Mutating a minibinder against a Pvc16 N-terminal domain-containing protein

The target is a Pvc16 N-terminal domain-containing protein from Leptolyngbya.

Target sequence: MIPAISKALANVLAIETSLNEVERVDFNPPSQSLMGKAALNIYCYNYCCAEKKPTLPEVALAFVISAWDTPAWGDQPLLSEALSSLKKHRQLEPKFLSPELEDYQALSIEVNAIPAIEPVVLWESLGLPMRPALYVTVKVPT

Starting binder, the first reference: GRFPRPEDFKDFSYFQINFVFDQGKNTLRANATARTKDGKTYRMDVSEDYDDLVDEVREERGEDDDREVGHLDVLDYVFFRILRRIKRLIRQ

The predicted pose of the binder on its target:
Amino acid sequence: MIPAISKALANVLAIETSLNEVERVDFNPPSQSLMGKAALNIYCYNYCCAEKKPTLPEVALAFVISAWDTPAWGDQPLLSEALSSLKKHRQLEPKFLSPELEDYQALSIEVNAIPAIEPVVLWESLGLPMRPALYVTVKVPT
Amino acid sequence: GRFPRPEDFKDFSYFQINFVFDQGKNTLRANATARTKDGKTYRMDVSEDYDDLVDEVREERGEDDDREVGHLDVLDYVFFRILRRIKRLIRQ
């Protein structure tokens, strides 16, 4: 599930932004070595499954998305494109889904989600100064 | 990738894992919390060397699989291992 959803986010961003290539997405924990190598980093830091009602449980995956095509202190044009793109795709369309996800037509994307881990704590663990990022939750019906 | 089945969560009202990479130690910390429907809480906090996890994924795949092991493969492996361990604890 985690790999399939992470790749679905990468497909949205590769198609809908100036990124154009999914190969420019990195899924590793972000590091300074990304500068000049990757354009976007998509890092999954939390998985949650909770009973929402007496119905089926809801799965939520939390991601932090950062751009590495520019320094942290400058303009963030690619990250701004990513924000705009993800806002347009409140539900993931089937064309972004791998075959494994074809039965999950109700996948939803929440941009500017409440982070599952405080951003200061998350970036400190990564050994990095906090940088501009999107905090994104993908909800998966089960 | 693998998908957990609905029956894997039948005993849980809540299940969570945090995946926290410590760059300085080259370790992946997985902090899991599970709550059963009868109100019991189970916690598991594991920290493992990242290169050891990569080797474990390769071992699980077998020698005929030469695909590169990425971070997503490590997360998938760690997720299911923790889920199995917590389910074992509940059944004791």

All structures and effects described here come from computation, not from experiment.

The first mutant is P4R+F21L. The binder's loop residue Pro4 rests on target Met1, while Phe21, in its first strand, contacts target Pro29 and hydrogen-bonds through its backbone to target Tyr43. Carrying P4R+F21L, the binder is predicted to attach far less firmly, and both mutations are dropped. Leu21 keeps Pro29 but loses the Tyr43 bond. Arg4 only grazes target Met1 and Tyr104, and binder Gly1 and Arg2 lose their bonds to target Glu100 and Met1. Proline may hold the binder's N-terminal loop in shape, though either mutation could be responsible.

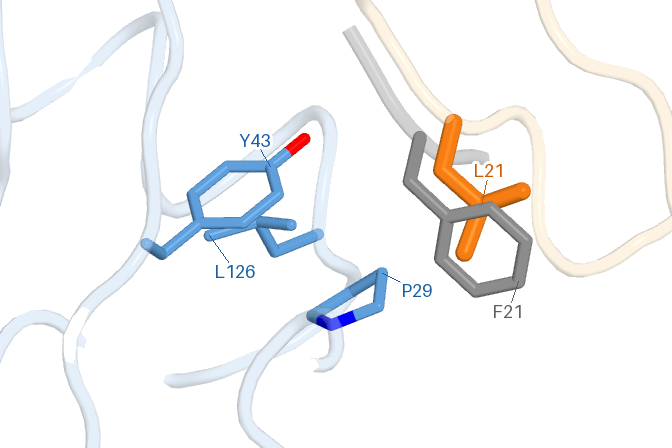
F21L beside target Pro29, Tyr43 and Leu126, with the old side chain gray, the new one orange and the target's residues blue. Each close-up shows one of several predicted models, with close polar atoms joined by dashes; the text follows the consensus of the predictions, so the two can differ.

Q23H changes a loop glutamine that only brushes target Ser31, Ser125 and Leu126. On this prediction, Q23H would make binding stronger, and the mutant becomes the reference. His23 lies against target Pro29 and Ser31 and hydrogen-bonds to the backbone of Pro30. A flat, polar ring seems to suit this proline-containing loop, enough to outweigh the contacts that binder Phe21 and His71 lose with target Tyr43.

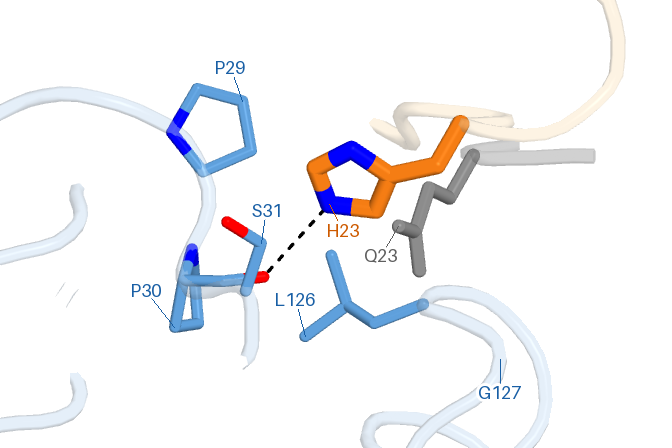
Q23H with target Pro29, Pro30 and Ser31.

In I17V+L75Q, the first-strand Ile17 being replaced bonds through its backbone to target Asn46 and Tyr47, and Leu75, in the second helix, touches target Ile2. Upon I17V+L75Q, the complex is predicted to form more readily, so both join Q23H in the reference. Val17 keeps only the Tyr47 bond, while Gln75 hydrogen-bonds to the backbone of target Cys44. Binder Asp76 gains bonds to the backbone of target Met1 and Ile2, and binder Val20 meets target Ser125, although some packing on target Tyr47 and Phe27 is lost. Satisfying the target's backbone polar groups plausibly drives the gain, but neither mutation can be credited alone.

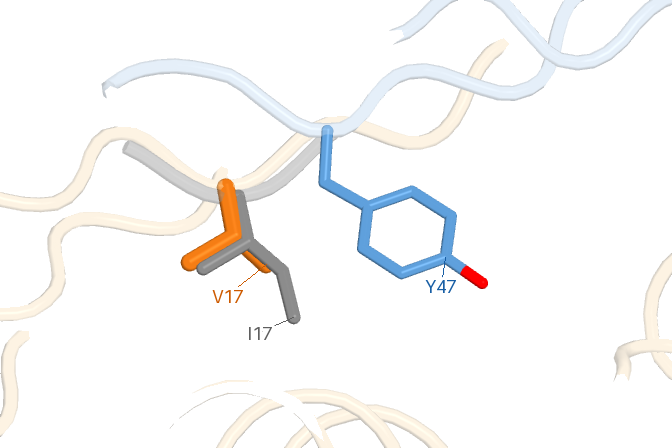
I17V with target Tyr47.

P6A replaces a loop proline that sits against target Pro57. Basically, P6A leaves predicted binding about where it was, and the reference stays. Ala6 hardly reaches target Leu56 and Pro57, which suggests that the proline contact contributes little.

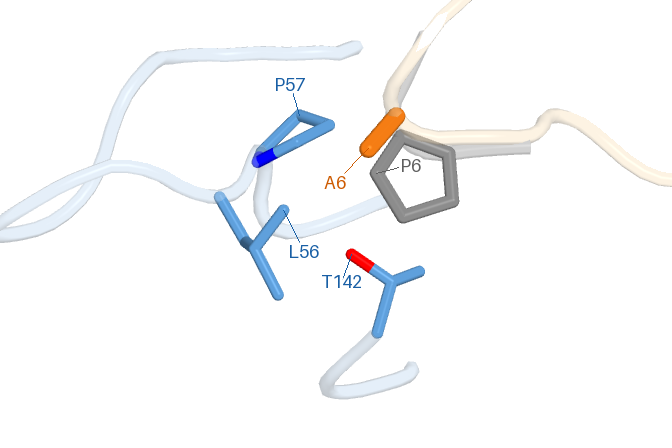
P6A with target Leu56, Pro57 and Thr142.

P6A+H71Y again removes that proline and also changes His71, which touches target Asn28 and Pro29 from the second helix. Carrying both, the binder is expected to attach with about equal firmness, and neither is kept. Ala6 has no lasting contact, while Tyr71 adds target Tyr43 to the histidine's partners. Binder Phe9 and Phe15 regain target Tyr47, but binder Asp76 loses its bonds to the target backbone. Gains and losses may cancel.

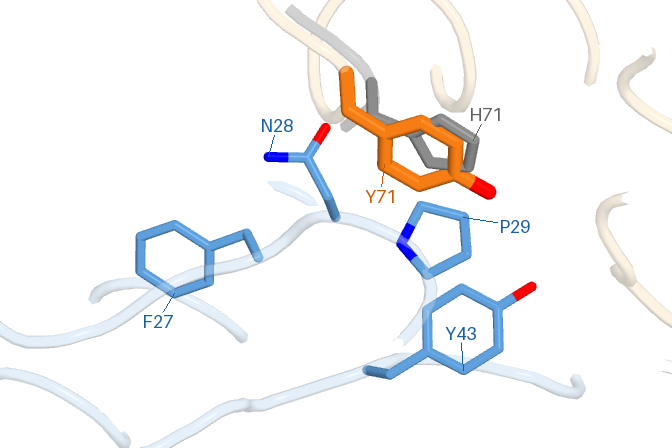
H71Y with target Phe27, Asn28, Pro29 and Tyr43.

L72W enlarges a second-helix leucine lying on target Pro3, Ser6 and Phe27. On this prediction, binding would be much the same, so leucine stays. Trp72 also reaches target Ile2 and Lys7, but binder Phe19 loses its contacts with target Ile2 and Tyr43. The larger ring appears to gain surface at its neighbours' expense.

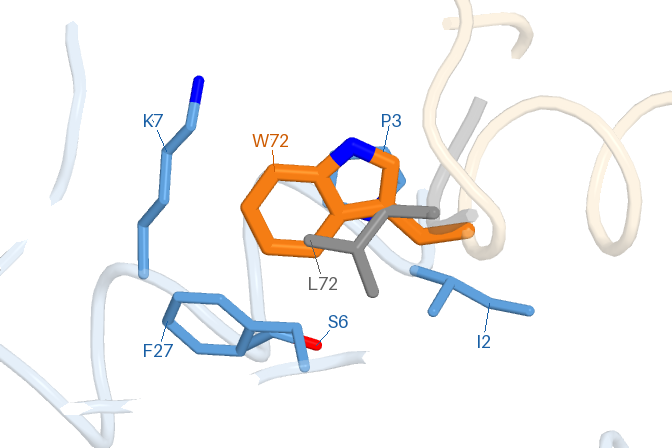
L72W with target Ile2, Pro3, Ser6, Lys7 and Phe27.

S13R alters a first-strand serine paired backbone to backbone with target Glu51. Upon S13R, the modelled complex forms about as readily, and the reference is unchanged. Arg13 keeps the pairing and adds a salt bridge to Glu51. Binder Lys37 already pairs with that glutamate, so further positive charge may offer little.

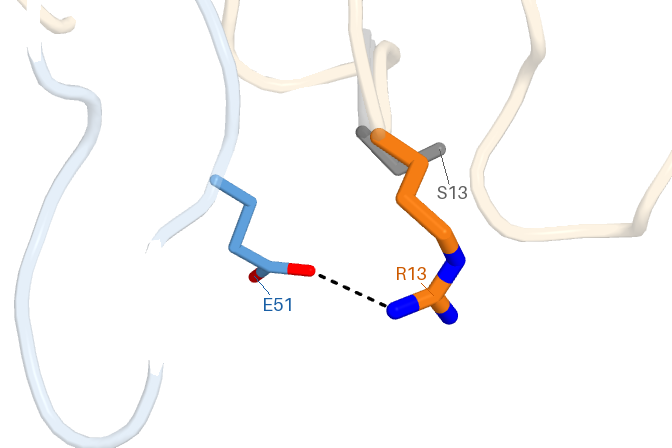
S13R with target Glu51.

N18S shortens a first-strand asparagine that hydrogen-bonds to target Asn46 and touches target Ile117. In essence, N18S pushes computed binding neither up nor down, and it is set aside. Ser18 only skims target Tyr45, Asn46 and Ile117, and binder Gln16 also loses its Asn46 bond. These side-chain bonds look dispensable, perhaps because water can replace them.

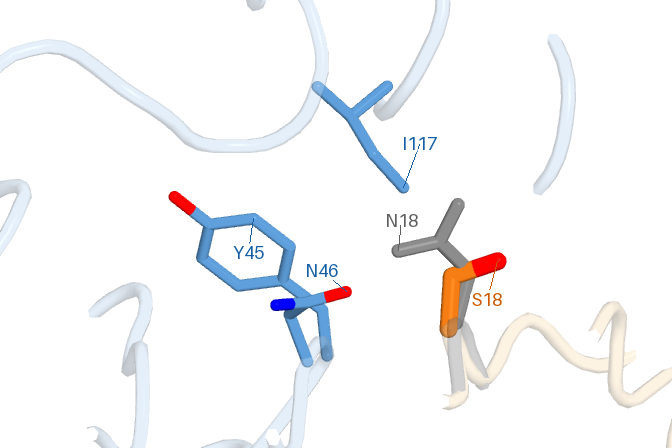
N18S with target Tyr45, Asn46 and Ile117.

F3P+V20I changes Phe3, a loop residue nestled among target Met1, Glu100, Leu101 and Tyr104, and Val20, which meets target Ser125 from the first strand. Carrying this pair, the binder is predicted to attach less firmly, and the mutant is discarded. Ile20 still meets Ser125, but Pro3 retains only Tyr104. The shrunken contact at position 3 is the likelier cause, although the mutations are not separated.

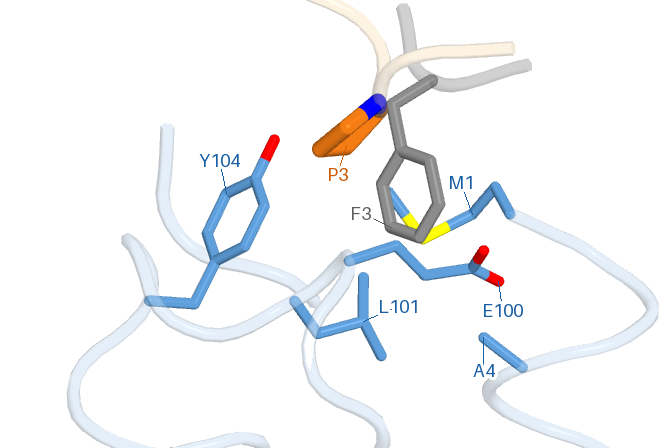
F3P with target Met1, Glu100, Leu101 and Tyr104.

F3N puts a small polar side chain in place of the same phenylalanine, on the patch around target Met1 and Tyr104. On this prediction, F3N would make little difference to binding, and Phe3 stays. Asn3 touches both residues and hydrogen-bonds to the backbone of target Glu100. An aromatic ring seems unnecessary while these partners remain engaged.

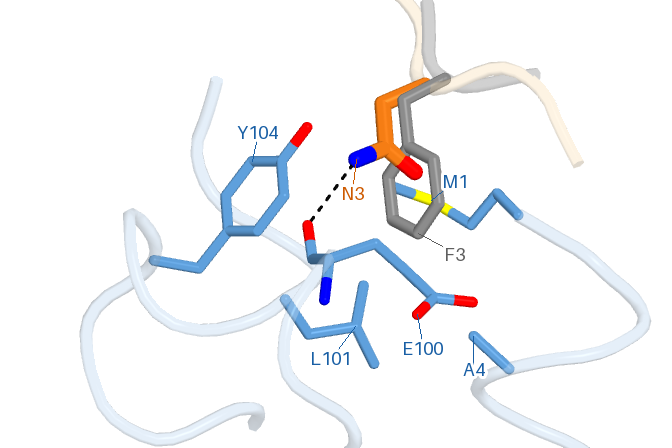
F3N with target Met1, Glu100, Leu101 and Tyr104.

F19Y adds a hydroxyl to a first-strand phenylalanine whose ring contacts target Ile2 and Tyr45 and whose backbone bonds to target Tyr43 and Tyr45. Upon F19Y, the complex is expected to form about as readily, and the mutation is not adopted. Tyr19 preserves all of these contacts, and its hydroxyl apparently finds no partner on the target.

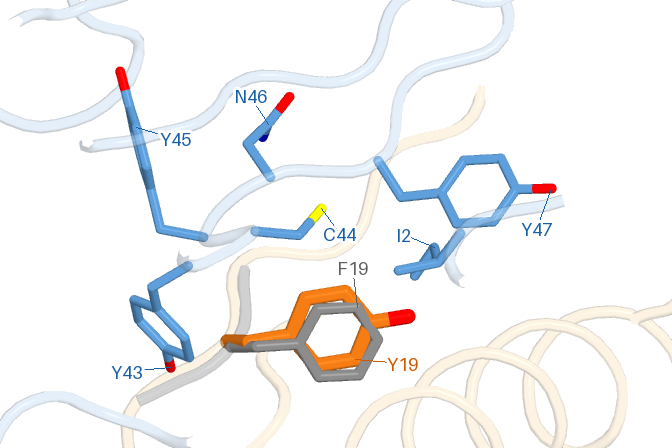
F19Y with target Ile2, Tyr43 and Tyr45.

S13N+F79L changes the strand serine paired with target Glu51 and a second-helix phenylalanine resting on target Tyr47. Basically, the pair leaves predicted binding level, and the reference holds. Both new residues keep the old contacts, and binder Phe9 and Phe15 return to Tyr47. Position 13 probably works through its backbone, and leucine seems an adequate hydrophobic substitute at 79.

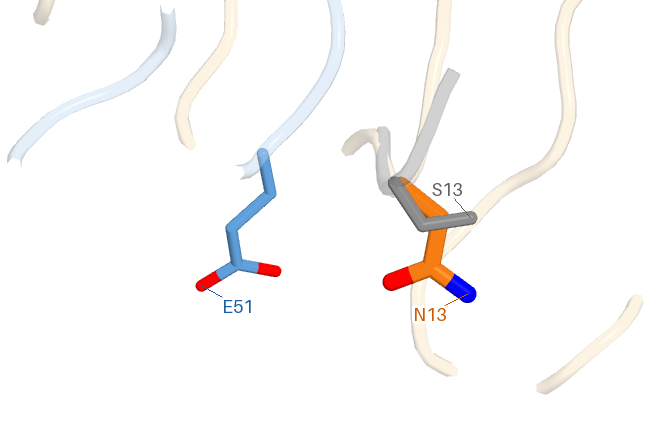
S13N with target Glu51.

F3L swaps the loop ring touching target Met1, Glu100, Leu101 and Tyr104 for an aliphatic side chain. Carrying F3L, the modelled binder attaches about as firmly, and Phe3 is retained. Leu3 gives up only Leu101. Like asparagine, and unlike proline, it keeps Met1 and Glu100, which may be why it is tolerated.

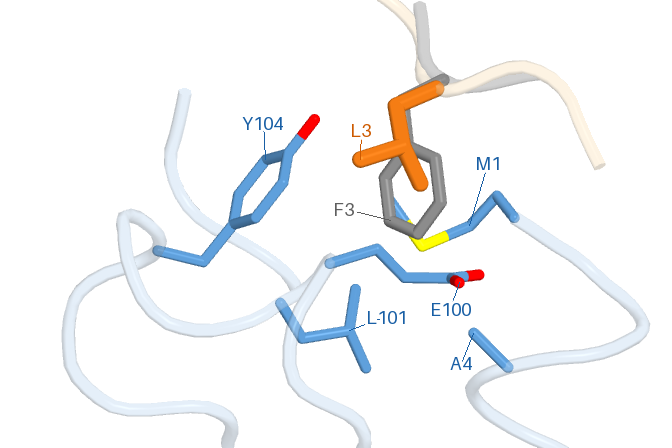
F3L with target Met1, Glu100, Leu101 and Tyr104.

D76W replaces the second-helix aspartate that bonds to the backbone of target Met1 and Ile2 and lies against Met1 and Pro3. On this prediction, D76W would make binding far weaker, and it is rejected. Trp76 contacts target Ile2 and Tyr47 but makes none of those bonds. Binder Arg2, Phe19 and Leu72 also lose their hold on target Met1, Ile2 and Ser6, respectively. Since P6A+H71Y loses the aspartate's bonds at no net cost, the likely extra problem is bulk that disturbs the fit around the target's N-terminus.

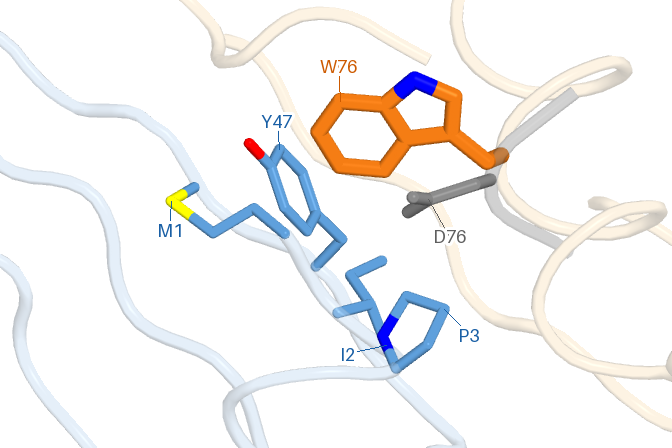
D76W with target Met1, Ile2, Pro3 and Tyr47.

P6K puts a long, charged side chain where the loop proline meets target Pro57. Upon P6K, the complex is predicted to form about as readily, so nothing is carried forward. Lys6 makes only glancing contact with target Glu51, Thr55, Leu56 and Pro57, and is perhaps too mobile to settle into a salt bridge.

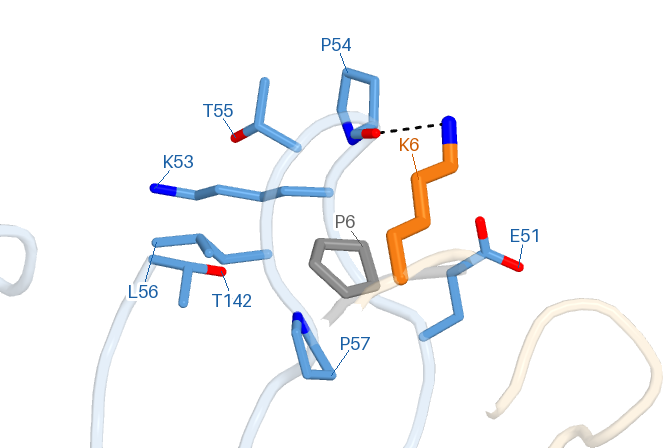
P6K with target Glu51, Thr55, Leu56 and Pro57.

P6N exchanges that proline beside target Pro57 for a short amide. In effect, P6N moves computed binding almost nowhere, and Pro6 stays. Asn6 trades the packing for a hydrogen bond to target Thr142. With alanine and lysine also neutral, this position appears peripheral.

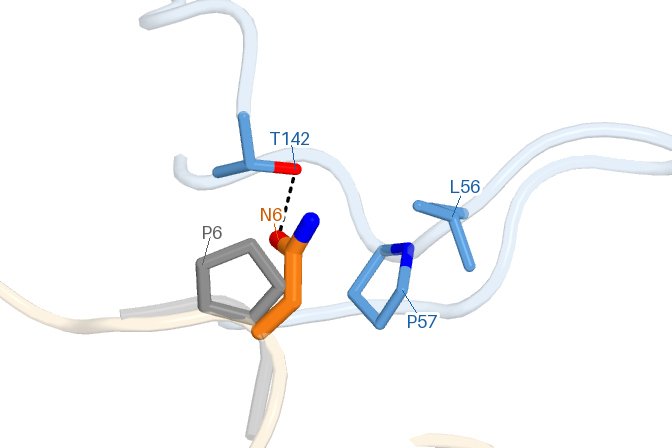
P6N with target Leu56, Pro57 and Thr142.

R29A trims a second-strand arginine that has no persistent contact with the target. Carrying R29A, the binder is expected to attach with much the same firmness, and the reference stands. Ala29 is likewise out of contact. Contacts shift along the binder's first strand, with Phe19 gaining target Tyr47 and losing its bond to target Tyr43, but these presumably indirect changes have no clear net effect.

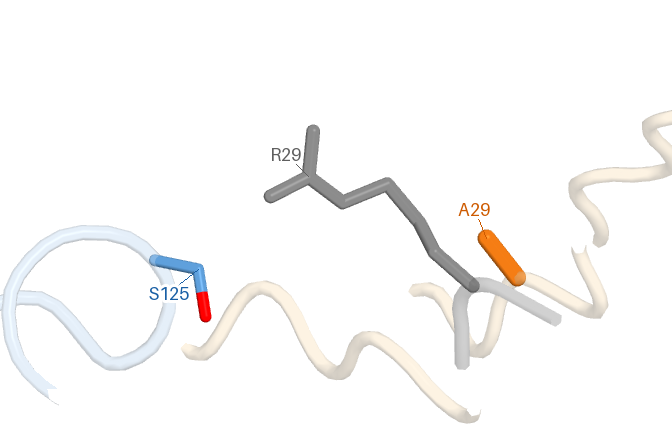
R29A with target Ser125.

The best design overall is I17V+Q23H+L75Q. It is predicted to bind better than the starting binder, and its interface is modelled with confidence.

Final sequence: GRFPRPEDFKDFSYFQVNFVFDHGKNTLRANATARTKDGKTYRMDVSEDYDDLVDEVREERGEDDDREVGHLDVQDYVFFRILRRIKRLIRQ

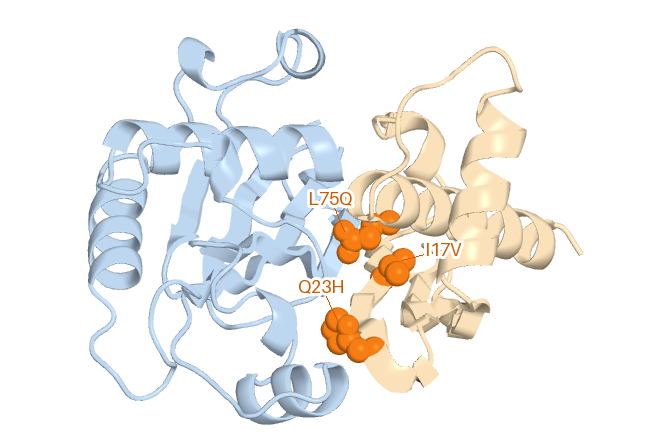
The final complex, with the target pale blue, the binder pale orange and the side chains changed by I17V+Q23H+L75Q as orange spheres.

The predictions favor a binder whose first strand pairs with the target's backbone, joining binder positions 13, 15, 17 and 19 to target Glu51, Cys49, Tyr47 and Tyr45. Hydrophobic side chains flank this pairing: phenylalanine or tyrosine at 19 against target Ile2 and Tyr45, leucine or tryptophan at 72 on the target's N-terminal helix, and phenylalanine or leucine at 79 on target Tyr47.

The predicted gains come with polar side chains that reach the target's backbone. Histidine at 23, beside target Pro29 to Ser31, is the clearest case. Glutamine at 75, tested only together with valine at 17, reaches target Cys44, and the compact aspartate at 76 meets target Met1 and Ile2. Binder position 3 accepts phenylalanine, leucine or asparagine, all of which keep target Met1, Glu100 and Tyr104 engaged, while the substitutions tried at binder positions 6, 13, 18 and 29 change little. The predictions argue against a residue as bulky as tryptophan at 76, and against P4R+F21L and F3P+V20I, all of which loosen contacts around target Met1.